# Reshaping a minibinder against excinuclease ABC subunit B

The starting design is a 71-residue minibinder that lays an N-terminal loop and two helices against the strands and loops of its target, excinuclease ABC subunit B from Alphaproteobacteria (possibly just one domain of it).

Target sequence: MRFLIALTALATPVHAWDFSPTPICTLSHAEATADIAVTYDHATRLYAIAITSEDGWPSAPAFSMRFDGGQPNTISTTRHQTSGQTLTVTDTGFGNVLDGLAFNTTATAFTQTAAVTVSLAGAAAEVEKFRACATAPTA

Starting binder: QNGFNENPGDVFKLTITHILEEQLELKKQGASKEELQKKYDEALKVKSRFPGVKNEEADERIEKLKKIAEQ

The binder's loop pairs its backbone with target Ser76 and Gly93, and tucks Phe4 into a pocket lined by target residues including Phe63, Met65, Ile75, Val89 and Val97. Helix 1 runs past target Pro61 and Gln112, while helix 2 meets target Phe110 and Gln112.

All structures and binding effects here are model predictions, and experiments could disagree. Each candidate makes replacements in the binder and is compared with the parent sequence, meaning the best design up to that point.

## p.Asn5Val/p.Glu6Asp

Both loop residues pair with the backbone of target Ser76. Asn5 also hydrogen-bonds to target Arg79, and Glu6 to target Thr78.

This candidate is a poorer predicted binder and is dropped. The backbone pairing survives and Asp6 still bonds to target Thr78, but valine has no polar side chain to offer target Arg79. That loss is a plausible cause, though it is not tested alone.

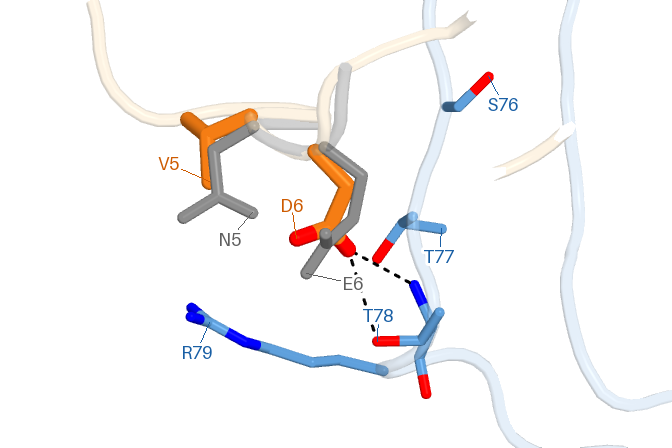
p.Asn5Val/p.Glu6Asp beside target Ser76, Thr77, Thr78 and Arg79, with old side chains in gray, new ones in orange and target residues in blue. In every panel, a dashed line is a polar contact in that particular model; the text goes by what most predictions agree on, which may be fewer bonds.

## p.Asn2Pro/p.Pro51Gly

Asn2 only grazes the target around Gly93 and Asn96. Pro51, in the loop after helix 2, rests against target Arg66.

The pair is predicted to strengthen binding and enters the parent sequence. Pro2 settles against target Asn96. Gly51 largely lets go of target Arg66, which now bonds to the backbone of binder Arg49, and binder Phe50 reaches target Ser64. Proline may steady the N-terminus while glycine lets the helix end adjust, but their contributions cannot be separated.

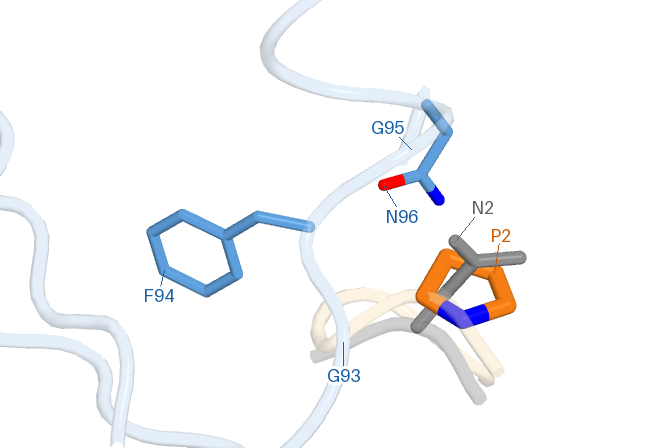
p.Asn2Pro beside target Gly93, Phe94, Gly95 and Asn96.

## p.Glu6Asp/p.Val11Ile

Glu6 lies along target Ser76 to Thr78, and Val11 in helix 1 touches the same serine.

Predicted binding is essentially unchanged, so the parent sequence stays. Asp6 adds a bond to the backbone of target Thr78, and Ile11 finds no new partner. Backbone bonds elsewhere in the loop are both gained and lost, which may even out.

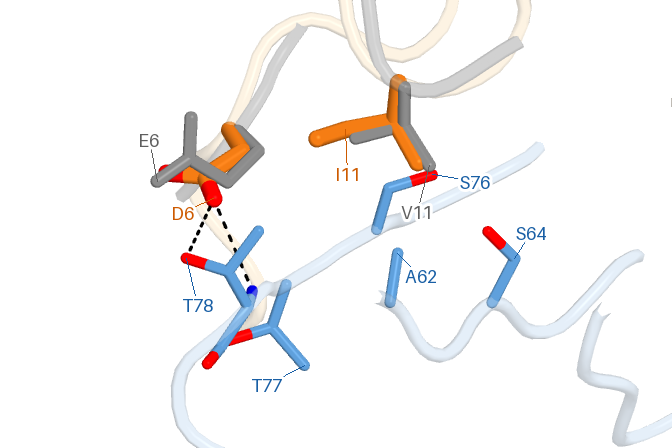
p.Glu6Asp/p.Val11Ile with target Ala62, Ser64 and Ser76 to Thr78.

## p.Asn7Pro/p.Arg49Leu

Loop residue Asn7 has no lasting contact with the target. Arg49 in helix 2 lies on target Phe110 and Ala115 and bonds to the backbone of target Thr111 and Gln112.

The result is a better predicted binder, and both replacements carry forward. Leu49 gives up those polar bonds but retains the packing and its backbone bond to target Arg66. Leucine may suit this nonpolar patch better than a charged side chain does. Pro7 stays off the target, yet could help by stiffening the loop.

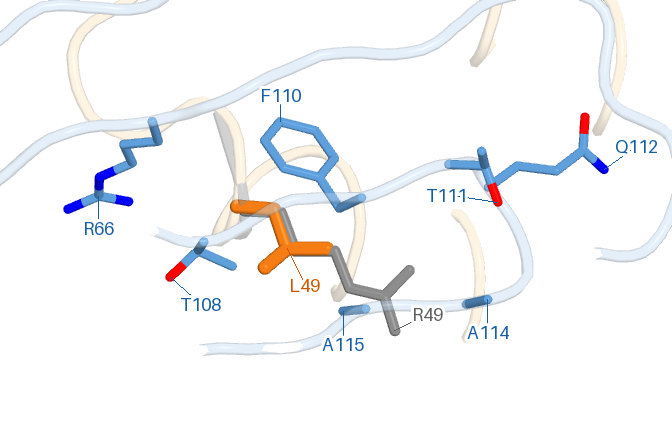
p.Arg49Leu among target Arg66, Phe110, Thr111, Gln112 and Ala115.

## p.Phe4Tyr/p.Phe50Trp

Phe4 fills the hydrophobic pocket, while Phe50 at the end of helix 2 contacts target Ser64, Thr74 and Phe110.

These replacements are predicted to weaken binding greatly and are discarded. Both new rings keep much the same neighbors, but binder Pro8 and Val53 lose touch with target Thr74. Burying tyrosine's hydroxyl may be costly, and tryptophan's bulk may displace nearby residues. Either could dominate.

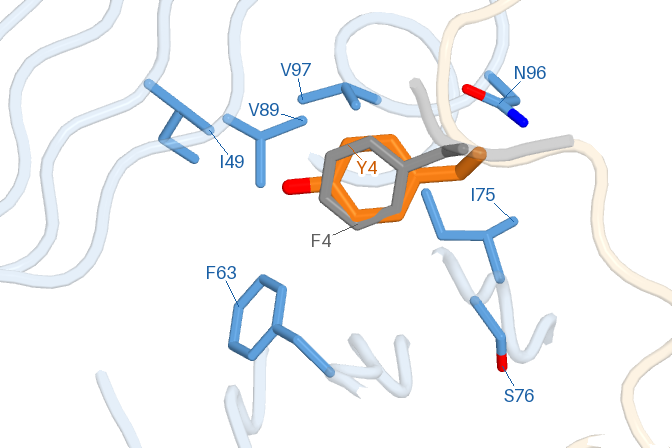
p.Phe4Tyr among target Ile49, Phe63, Ile75, Val89 and Val97.

## p.Val11Tyr

Val11 touches target Ser76, just where the binder's loop pairs with the target strand.

Tyrosine here makes a poorer predicted binder, so valine stays. The ring reaches further, adding target Ala62, Thr77 and Thr78, but binder Glu6 loses its packing and its backbone pairing with target Ser76. The larger side chain seems to win its contacts by crowding out the loop.

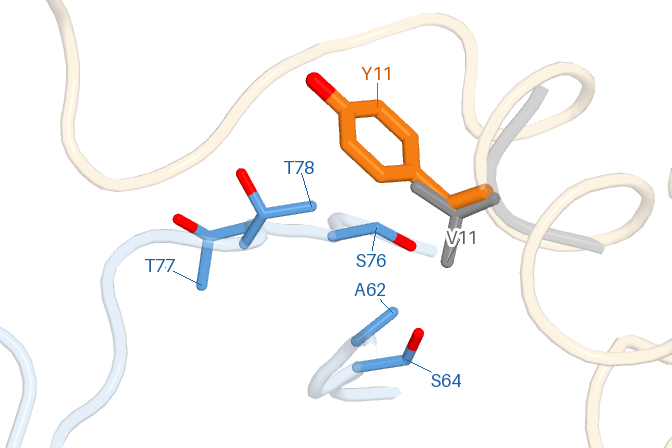
p.Val11Tyr near target Ala62, Ser76, Thr77 and Thr78.

## p.Glu6Asp/p.Pro8Val

Glu6 now lies against target Ser76 and Thr77, and Pro8 begins helix 1 beside target Thr74.

Predicted binding hardly moves, and neither replacement is kept. Asp6 bonds to the backbone of target Thr78, and Val8 touches target Ile75 as well as Thr74. Binder Val53 loses its contact with target Thr74, perhaps offsetting the gains.

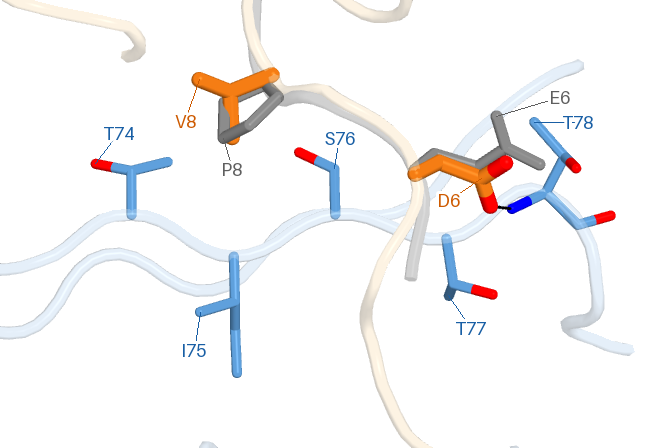
p.Glu6Asp/p.Pro8Val along target Thr74 to Thr78.

## p.Glu6Gln

Glu6 pairs with target Ser76 through its backbone and also contacts target Thr77.

Removing its charge leaves predicted binding about level, and the parent sequence stands. Gln6 makes the same contacts, suggesting that the backbone matters more here than the charge.

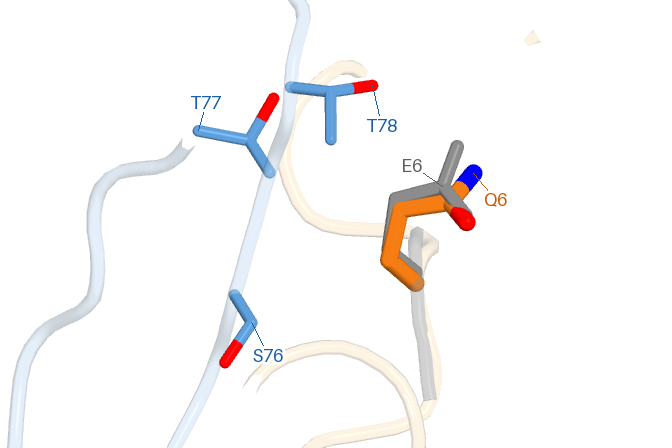
p.Glu6Gln beside target Ser76, Thr77 and Thr78.

## p.Glu6Asp/p.Val11Ile with Pro7 and Leu49 present

This pair returns on the updated parent sequence, where Glu6 and Val11 both still touch target Ser76.

There is no appreciable change in predicted binding, and the pair is set aside. Asp6 hydrogen-bonds to target Thr78, while Ile11 repeats valine's contact. Such polar bonds may bring little because they replace bonds to water.

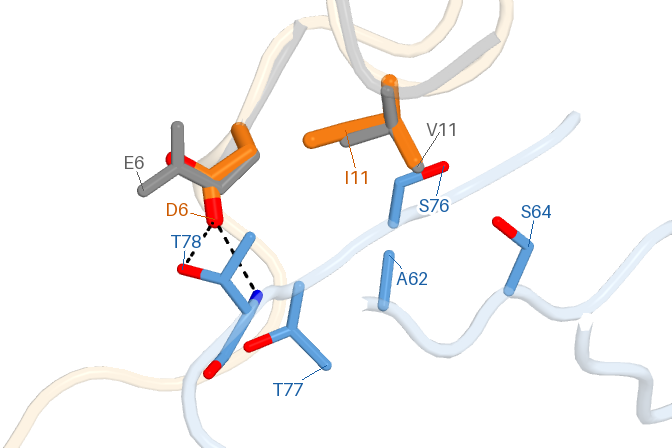
p.Glu6Asp/p.Val11Ile near target Ala62, Ser64 and Ser76 to Thr78.

## p.Val46Arg/p.Leu49Lys

On helix 2, Val46 meets target Gln112, and Leu49 covers target Phe110 and Ala115.

Introducing the two positive charges is predicted to weaken binding, so neither is retained. Arg46 reaches target Phe110 and the backbone of Thr111, while Lys49 lies against target Arg66, Thr108 and Phe110. Charges probably sit badly on a nonpolar patch bordered by an arginine, even when they make contacts.

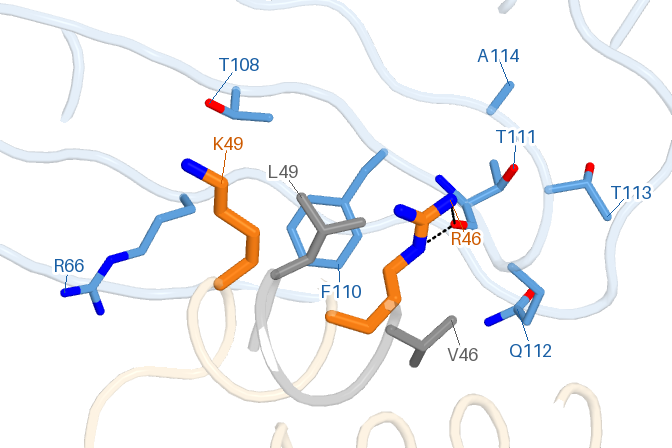
p.Val46Arg/p.Leu49Lys with target Arg66, Thr108, Phe110, Thr111 and Gln112.

## p.Glu42Met

Glu42 in helix 2 hydrogen-bonds to target Gln112.

Methionine is predicted to strengthen binding and joins the parent sequence. It lies along target Gln112, Thr113 and Ala114, and binder Val46 shifts onto target Phe110. This replacement comes alone, so it earns the credit, although the benefit may come from removing a partly buried charge as much as from added packing.

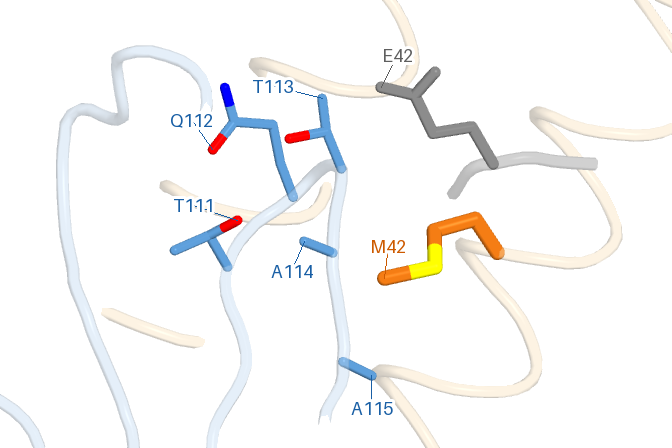
p.Glu42Met beside target Thr111 to Ala115.

## p.Pro2Asn/p.Phe50Met

Pro2, which here reverts to its starting identity, rests on target Gly93. Phe50 contacts target Thr74 and Phe110.

This is a poorer predicted binder and goes no further. Asn2 only brushes the surface. Met50 still touches target Phe110 but trades packing against target Thr74 for a backbone bond. Losing proline's rigidity, the aromatic ring or both could explain the decline.

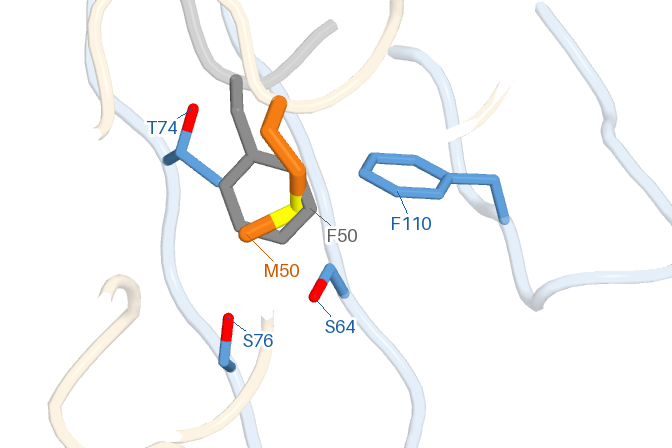
p.Phe50Met among target Ser64, Thr74, Ser76 and Phe110.

## p.His18Asn

His18 in helix 1 touches target Pro61 and Gln112.

The candidate is predicted to bind about as well as the parent sequence, which is retained. Asn18 reaches both of the same residues, so the ring appears dispensable.

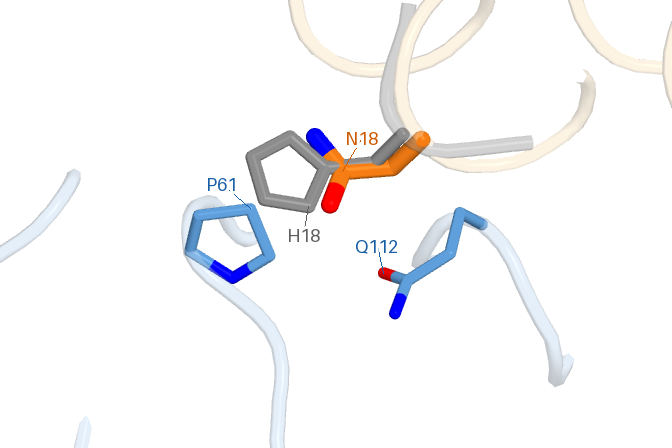
p.His18Asn with target Pro61 and Gln112.

## p.Val11Tyr/p.Leu49Lys

Val11 sits by target Ser76, and Leu49 now contacts target Arg66, Thr108 and Phe110.

Together the replacements give a far poorer predicted binder and are rejected. Tyr11 again spreads over target Ser76 to Thr78 as binder Glu6 loses its backbone pairing. Lys49 bonds to target Arg66 through its backbone but packs only against target Phe110. Loop crowding and an ill-placed charge probably compound each other.

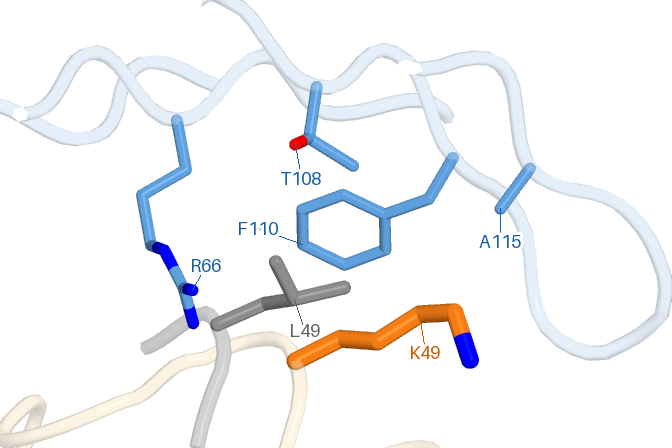
p.Leu49Lys near target Arg66, Thr108, Phe110 and Ala115.

## p.Glu22Arg/p.Lys39Tyr

Glu22 in helix 1 hydrogen-bonds to target Gln112, and Lys39 in helix 2 skims target Thr113.

The pair is predicted to weaken binding and is left behind. Neither new side chain holds a steady contact, and binder Met42 and Val46 lose touch with target Ala114 and Phe110, respectively. Arginine's side chain cannot accept a hydrogen bond as glutamate's does, a likely cost, though Tyr39 may contribute.

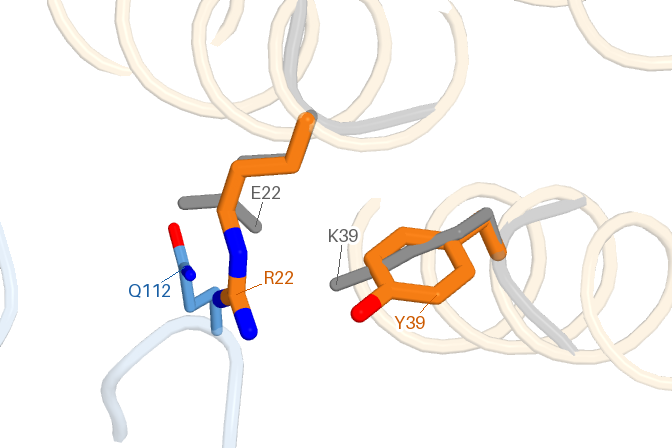
p.Glu22Arg/p.Lys39Tyr near target Gln112, with the old binder overlaid on the new pose.

## p.His18Tyr/p.Met42Thr

His18 contacts target Pro61 and Gln112, while Met42 stretches along target Gln112 to Ala114.

Predicted binding stays roughly the same, and so the parent sequence is kept. Tyr18 has histidine's partners, whereas Thr42 scarcely reaches target Gln112. The contacts do not explain why the lost packing is tolerated. Tyrosine may compensate, or position 42 may mainly need to be uncharged.

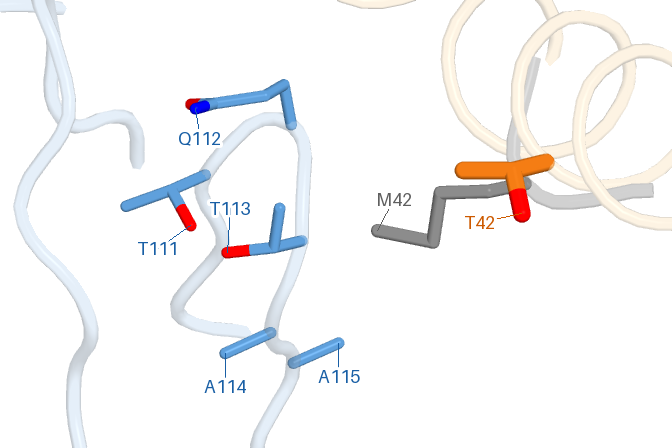
p.Met42Thr beside target Thr111 to Ala115.

## The resulting design

The best design carries p.Asn2Pro/p.Asn7Pro/p.Glu42Met/p.Arg49Leu/p.Pro51Gly. It is a far better predicted binder than the start, with a confidently modelled interface.

Final sequence: QPGFNEPPGDVFKLTITHILEEQLELKKQGASKEELQKKYDMALKVKSLFGGVKNEEADERIEKLKKIAEQ

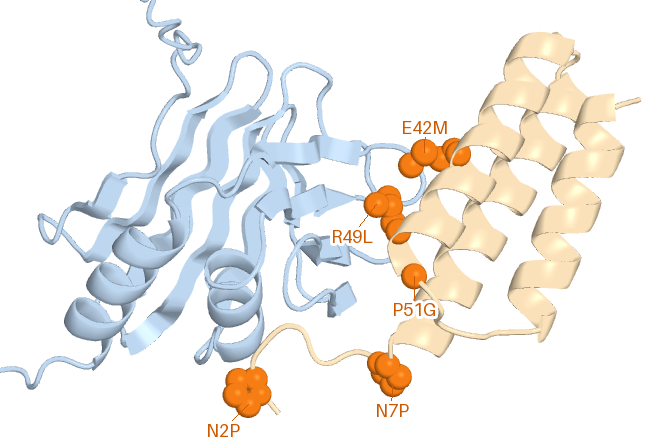
The whole final complex, with the target in pale blue, the binder in pale orange and side chains that differ from the start as orange spheres.

## What this target wants from a binder

The predictions favor a loop that seats binder Phe4 in the hydrophobic pocket and pairs the backbone of positions 5 and 6 with target Ser76. Asn5 is worth keeping, while position 6 tolerates glutamate, glutamine and usually aspartate. Position 11 does best with compact valine or isoleucine. Pro2, Pro7 and Gly51 belong to the favored design, although none is tested alone.

On the helices, the predictions favor nonpolar Val46, Leu49 and Phe50 over target Phe110, an uncharged residue such as methionine at 42, and probably a hydrogen-bond acceptor at 22 for target Gln112. Position 18 is permissive. They argue against tyrosine at 11, positive charges facing target Phe110, and enlarging both aromatic residues at 4 and 50 together.